Binder design against a putative helicase from Micrococcaceae

The target is a putative helicase from Micrococcaceae, possibly a single domain of it, with the sequence: MMVRNALFRRVELFADERDRILGELDEVSGWDADAWADAMDDYFDAYDDIYTDAEARSPKLVQIDDNVREHPGIWKVQQTFADPEDNFDWGIRAEVDLAASDDAGYPVLKILSVGEF

The starting minibinder is: GELPEEVKKLAKEYAIEVVVLNQPLNPIVVEIIKKDGKIVAILEFDPDSNIVEVFADGEEPKYYKIKSAEEFKKILLEAKKKYKGVAKVYFM

Here is the predicted structure of the unmutated complex.
Amino acid sequence: MMVRNALFRRVELFADERDRILGELDEVSGWDADAWADAMDDYFDAYDDIYTDAEARSPKLVQIDDNVREHPGIWKVQQTFADPEDNFDWGIRAEVDLAASDDAGYPVLKILSVGEF
Amino acid sequence: GELPEEVKKLAKEYAIEVVVLNQPLNPIVVEIIKKDGKIVAILEFDPDSNIVEVFADGEEPKYYKIKSAEEFKKILLEAKKKYKGVAKVYFM
């Protein structure tokens, strides 16, 4: 299942400030274009850039909590942003709906937050 | 299937370092790292689809649906040569 691709595509869209496209992806989970734009405003107040190169794509910047005993049918996932100061204190927190993802044939994400950890 | 385990074995064979992250689905991820420590390319094998993604700076990602571990080996060795780096593998 290509969870890393789904998360990193959102990092790329965030870097391009494509809040409308991100909203189309995530409005079902309550993350519409305005929510994404607000997160961008806050991030770009703190940092001048967000990286989307191979360093930013490192598997070290993705964490997956698969404890389905505590959250049945759900993985909790986090994509950390690569910032210019190497603080790694911002990112996307989301859930993967395992049943919906199996039905869809691609990861079905619910964005929980985009912000400082 | 047998293919994910064969890819895992090949990735370990050609990597200078292996990192285990204790993740549930376990794409096999290979970083290509230059001598200065910079990551310049990433290969990701998805065991569900048998697709290898090759992600590199300044290039469109490339996708290969593989049917054998030999196809993975070819992609890995070509990436090491093209990007002039060593492999570090992550089992997620």

All structures here are computed rather than measured, as is every judgment of whether an edit strengthens, weakens or preserves binding.

In the first variant, P61S is predicted to make the binder stickier toward the target. Neither proline nor serine holds a steady target contact from this loop. Elsewhere, binder Asp57 comes to rest against target Asp53, but that does not clearly explain the gain. This variant becomes the parent.

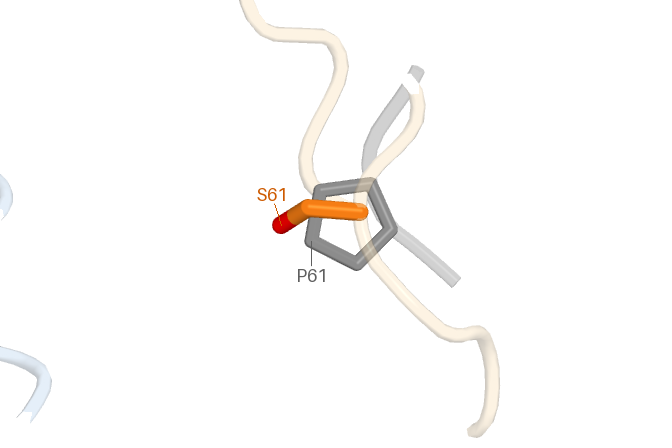
P61S, with no target residue near enough to draw; close-ups show the old side chain in gray, the new one in orange and target residues in blue. Throughout, dashed lines are the polar contacts of just the one model drawn; the text goes by what most predictions agree on, which may be fewer bonds.

With E31V, binding is expected to fall far below that of the parent. Binder Glu31, on the second strand, hydrogen-bonds to target Ser58 and lies against Pro59. Valine is shorter and has no polar group, so it probably cannot fill that role, and the variant cannot be placed reliably on the target. The edit is dropped.

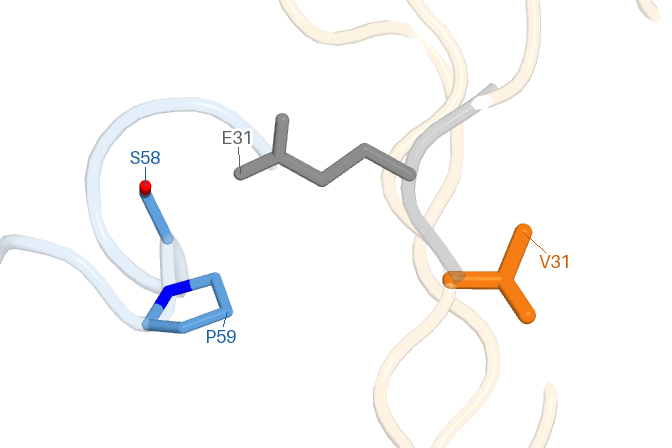
E31V laid onto the parent's pose, with target Ser58 and Pro59.

The binder is next changed by G37Y, with no net effect on predicted binding. Glycine in this loop only grazes target Glu55, and the much larger tyrosine does no more. The parent stays.

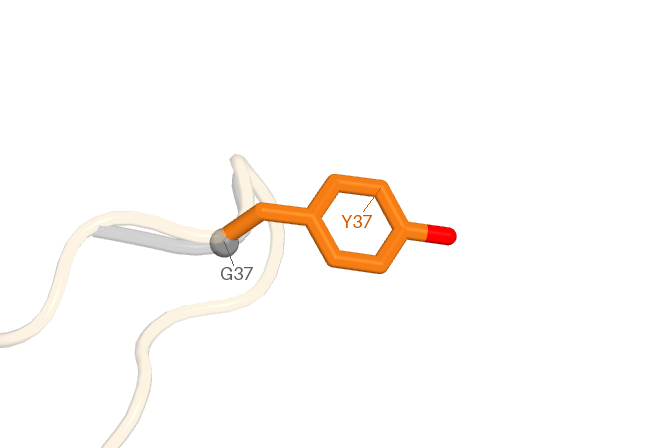
G37Y, with no target residue near enough to draw.

E53D makes the modelled binder far less sticky. Binder Glu53, on the fourth strand, forms a hydrogen bond with target Asn5 and a salt bridge with Arg57. Aspartate keeps only the salt bridge. Binder Tyr63 also loses its bond to Asn5, Asp46 its bond to the target Met1 backbone, and Tyr90 its contact with target Lys60, although binder Gln23 gains a bond to the target Ile64 backbone. Charge alone seems insufficient without the reach of glutamate, and the edit is discarded.

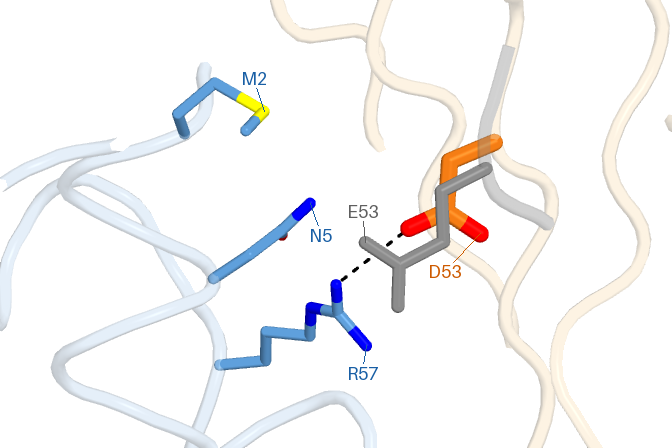
E53D, with target Met2, Asn5 and Arg57.

For E44R, binding is expected to drop steeply. Binder Glu44, on the third strand, lies along target Arg4 and forms salt bridges with both Arg4 and Arg57. The edit puts a positive charge beside these arginines, and repulsion is the likely reason that no dependable binding arrangement emerges. The parent keeps Glu44.

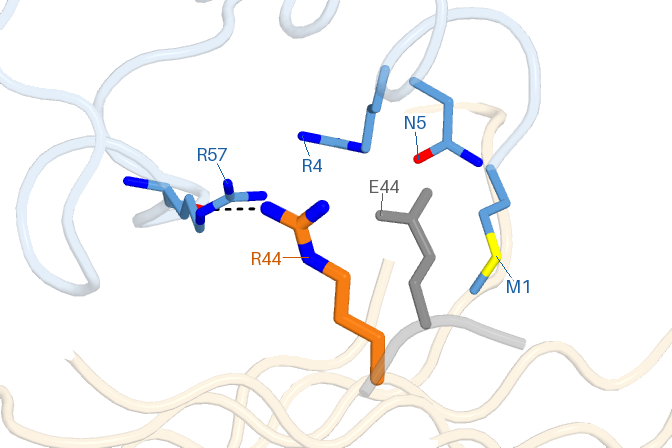
E44R, with target Met1, Arg4, Asn5 and Arg57.

D57R brings a predicted impairment of binding. Binder Asp57 sits in a loop against target Asp53, placing two negative charges close together. Arginine removes that pairing and still touches Asp53, but forms no salt bridge. The contacts do not explain the loss, though the longer side chain may fit poorly. The edit is not kept.

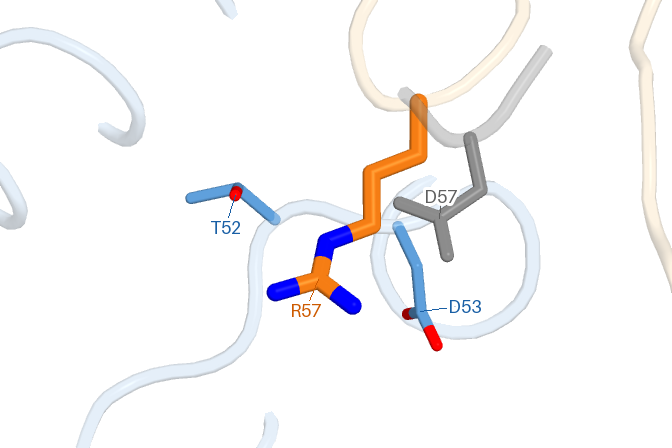
D57R, with target Thr52 and Asp53.

I39V leaves the binder about as sticky as the parent in the prediction. Both side chains nestle against target Ala54 and Glu55, and the hydrogen bond from this loop's backbone to Glu55 survives, so the extra carbon of isoleucine appears dispensable. Binder Asp48 gains contact with target Met1, while binder Glu31 loses its bond to target Ser58. The parent is unchanged.

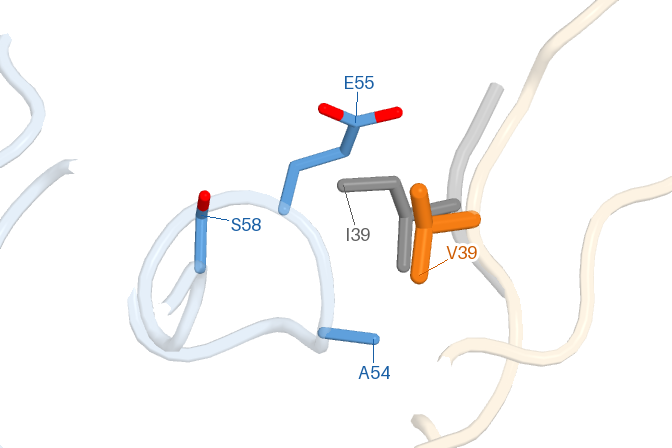
I39V, with target Ala54, Glu55 and Ser58.

With E53A, expected binding decreases sharply. Alanine offers nothing to target Asn5 or Arg57 and makes no lasting contact. Binder Glu44 also loses its salt bridge to target Arg57, Asp46 its bond to the target Met1 backbone, and Phe55 its contact with target Phe8. This suggests that binder Glu53 helps hold its neighbors in position, and it is retained.

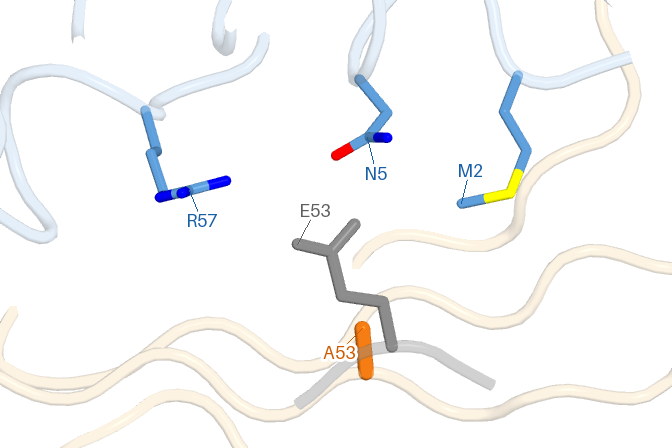
E53A, with target Met2, Asn5 and Arg57.

K38R has no net effect on computed binding. In this binder loop, lysine and arginine alike only brush target Glu55, so exchanging one positive side chain for another adds little. The edit is set aside.

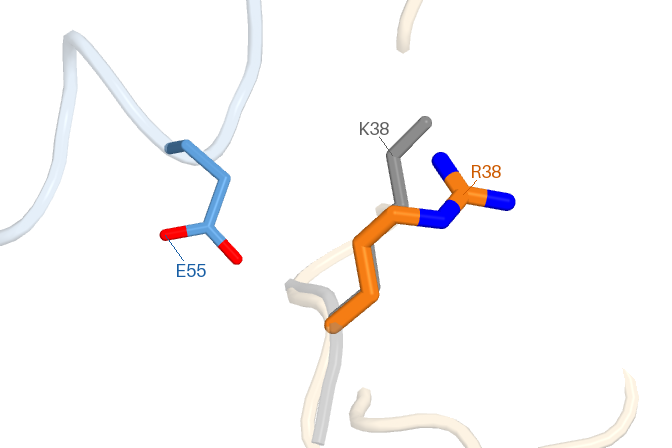
K38R, with target Glu55.

E53W is predicted to make the binder much less sticky. Tryptophan leans on target Met2 but gives up the glutamate's bonds to Asn5 and Arg57. Binder Glu44 loses its bridge to target Arg57, and binder Asp46 and Asp48 lose their bonds to the target Met1 backbone. Together with the aspartate and alanine variants, this points to a need for both the length and the acidic tip of glutamate. The parent stands.

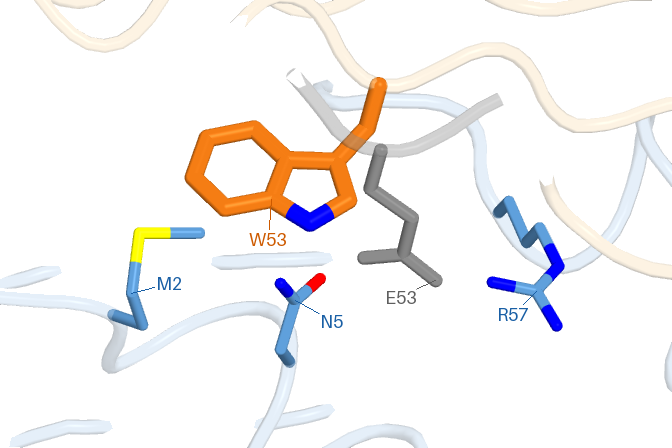
E53W, with target Met2, Asn5 and Arg57.

Once E31R is introduced, binding is expected to decrease greatly. The glutamate that meets target Ser58 and Pro59 gives way to a longer, positive side chain, and the model finds no trustworthy placement for the binder. Since valine also fares badly, loss of the glutamate's fit is a likelier common cause than positive charge alone. The edit is dropped.

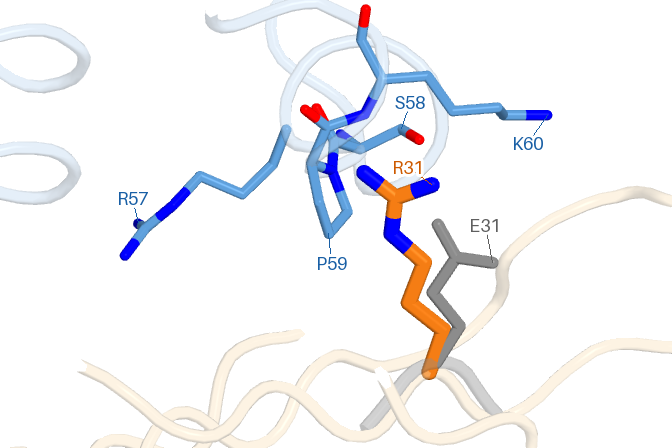
E31R laid onto the parent's pose, with target Arg57, Ser58, Pro59 and Lys60.

F55N leads to severe impairment of predicted binding. Binder Phe55, on the fourth strand, sets its ring against target Phe8, Asp53, Ala54 and Arg57. Small, polar asparagine presumably cannot cover that surface, and the position of the binder becomes uncertain. Phe55 stays.

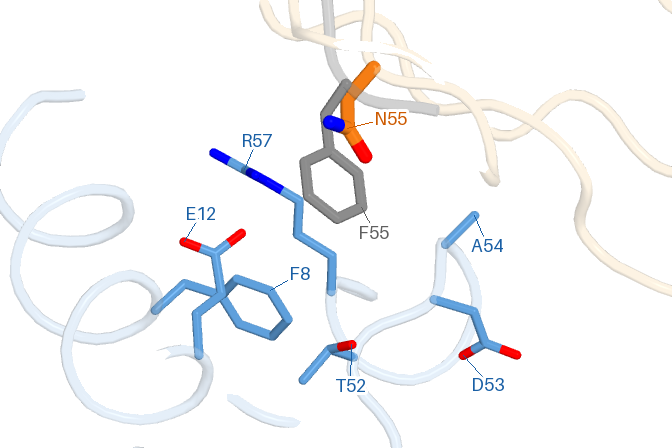
F55N, with target Phe8, Glu12, Thr52, Asp53, Ala54 and Arg57.

P4Y renders the modelled binder stickier. The position lies in the binder's first helix, and neither residue has a steady target contact. Elsewhere, binder Gln23 gains a hydrogen bond to the target Ile64 backbone, and binder Asp48 settles against target Met1. Any benefit is apparently indirect. This variant, which also carries P61S, is the new parent.

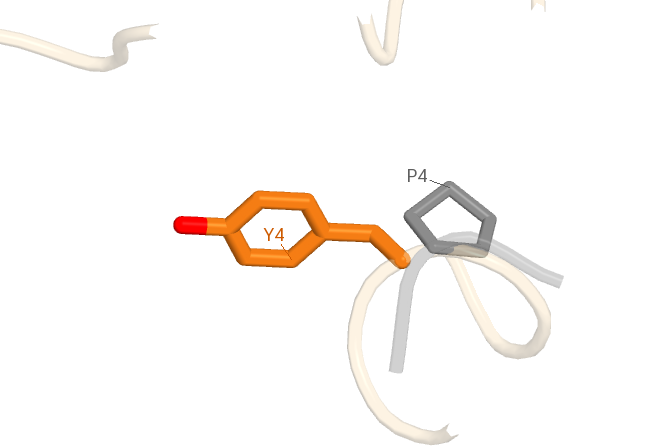
P4Y, with no target residue near enough to draw.

With P27E, binding is expected to increase over the parent. Proline on the binder's second strand has no lasting target contact, whereas glutamate lightly touches target Met1, Met2, Val3 and Arg4. Nearby, binder Leu25 gains contact with target Arg4. A negative charge may suit the vicinity of this arginine, although no salt bridge appears, and removing proline may also ease the strand. The edit is carried forward.

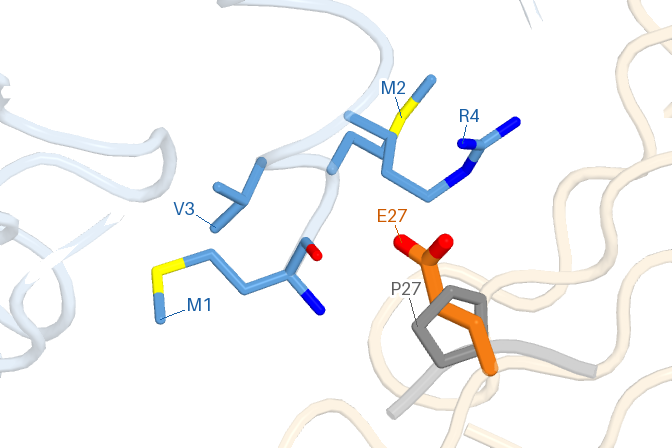
P27E, with target Met1, Met2, Val3 and Arg4.

D57N produces no net change in predicted binding. In this parent, binder Asp57 touches target Asp53 and hydrogen-bonds to the Ala54 backbone. Asparagine keeps the bond and sheds both the like-charge pairing and the contact with Asp53, while binder Tyr90 loses contact with target Lys60. As with arginine, removing the negative charge brings no gain, so the pairing may cost little. The parent remains.

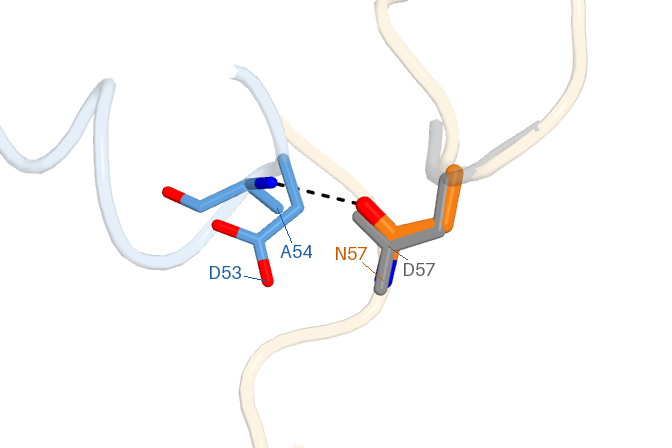
D57N, with target Asp53 and Ala54.

V29W makes the binder far less sticky in the computation. Binder Val29, on the second strand, rests on target Pro59, and tryptophan extends to Arg4 as well. Binder Gln23, Glu27 and Glu44 pick up contacts, but Glu44 loses its packing against target Arg4 and its salt bridge to Arg57, and binder Leu25 leaves target Val3. The large ring probably crowds the charged cluster. The edit is discarded.

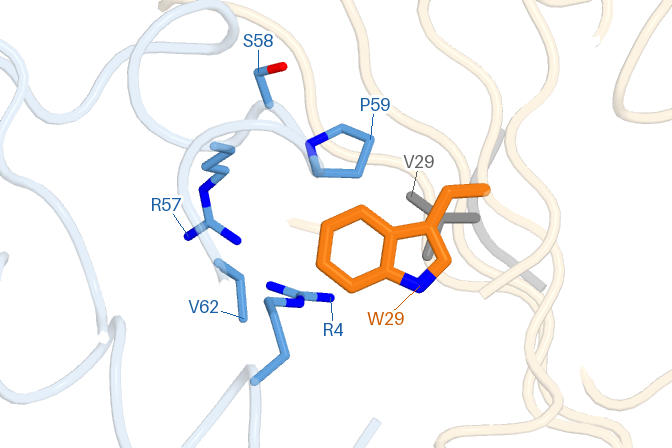
V29W, with target Arg4, Arg57, Ser58, Pro59 and Val62.

For Q23N, binding is expected to stay level with the parent. Binder Gln23, in a loop, here only skims target Val62, Gln63 and Ile64, while the shorter asparagine sits against Ile64. Either amide seems acceptable, and the parent is kept.

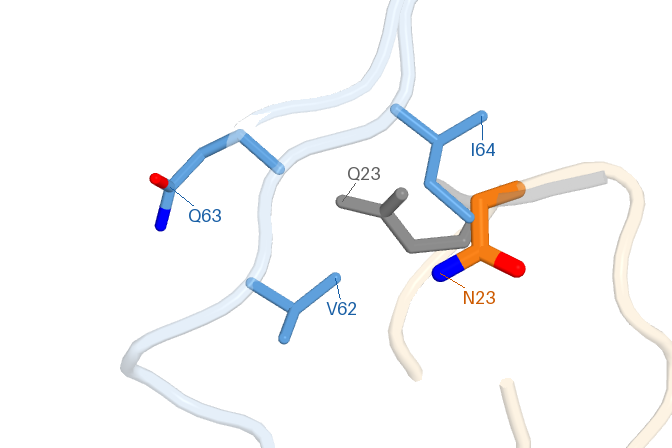
Q23N, with target Val62, Gln63 and Ile64.

V40D has no net effect on modelled binding. Valine and aspartate on the binder's third strand both make only a glancing contact with target Ala54. Binder Leu21 gains contact with target Pro59, while binder Glu31 loses Ser58 and Pro59 and binder Ile39 loses Ala54. That these losses are tolerated suggests the individual contacts of Glu31 do not fully explain its importance. The edit is not adopted.

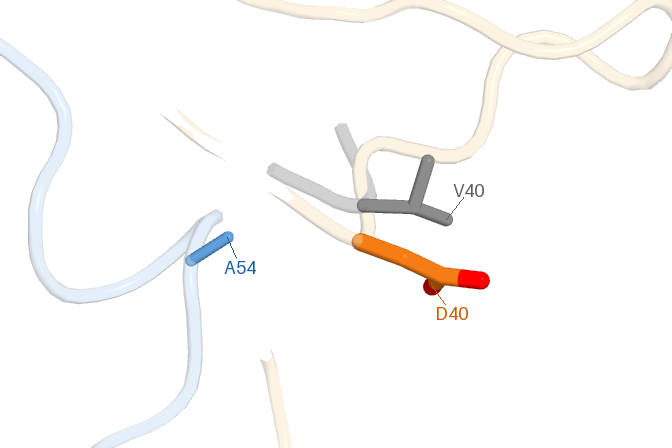
V40D, with target Ala54.

E31R, now made on the parent carrying P4Y/P27E/P61S, is predicted to render the binder far less sticky. Arginine only brushes target Ser58 and Pro59, without the glutamate's hydrogen bond. Binder Leu21 gains contact with target Pro59, but the binder Ile39 backbone loses its bond to target Glu55, and binder Asp57 its bond to the target Ala54 backbone. The poor fit appears to unsettle neighboring loops, and Glu31 is retained.

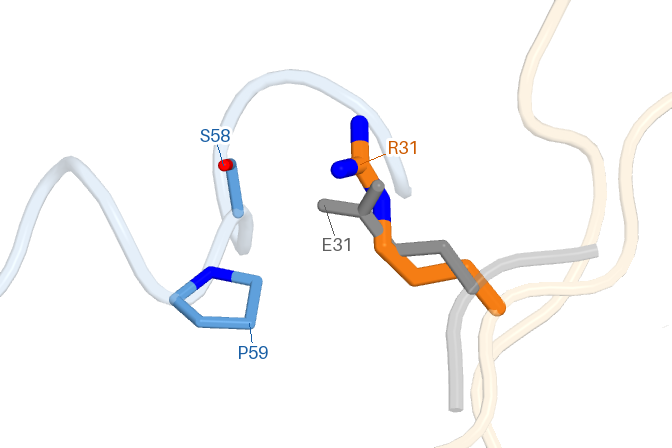
E31R, with target Ser58 and Pro59.

The best design overall carries P4Y/P27E/P61S and is predicted to bind far better than the starting design, with a confidently modelled interface. Its sequence is: GELYEEVKKLAKEYAIEVVVLNQPLNEIVVEIIKKDGKIVAILEFDPDSNIVEVFADGEESKYYKIKSAEEFKKILLEAKKKYKGVAKVYFM

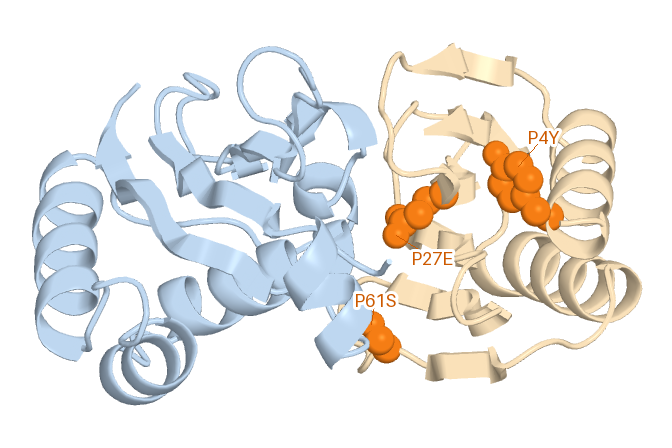
The whole final complex, with the target in pale blue, the binder in pale orange and the side chains that differ from the start as orange spheres.

Against this target, the predictions favor an acidic binder face opposite target Arg4, Asn5 and Arg57. Binder Glu44 bridges both arginines, and binder Glu53 links Asn5 and Arg57, where a shorter acid is not enough. They also favor a large hydrophobic side chain such as Phe55 over target Phe8 and Ala54, glutamate at binder position 31 beside target Ser58 and Pro59, and a compact residue such as Val29 against Pro59. Around these, binder Pro24 and Leu25 cover target Ile64 and Trp75, Asp46 and Asp48 hold the target Met1 backbone, and Tyr90 and Met92 meet target Pro59, though none of these was edited.

The predictions disfavor arginine at binder positions 31, 44 and 57, valine at 31, a bulky ring at 29 or 53, alanine at 53 and a small polar residue at 55. Positions 23 and 37 to 40 tolerate the edits tried, as does 57 with asparagine. The predicted gains all come from replacing prolines at the edge of the interface or away from it, with Tyr4, Glu27 and Ser61, while leaving the central side chains in place.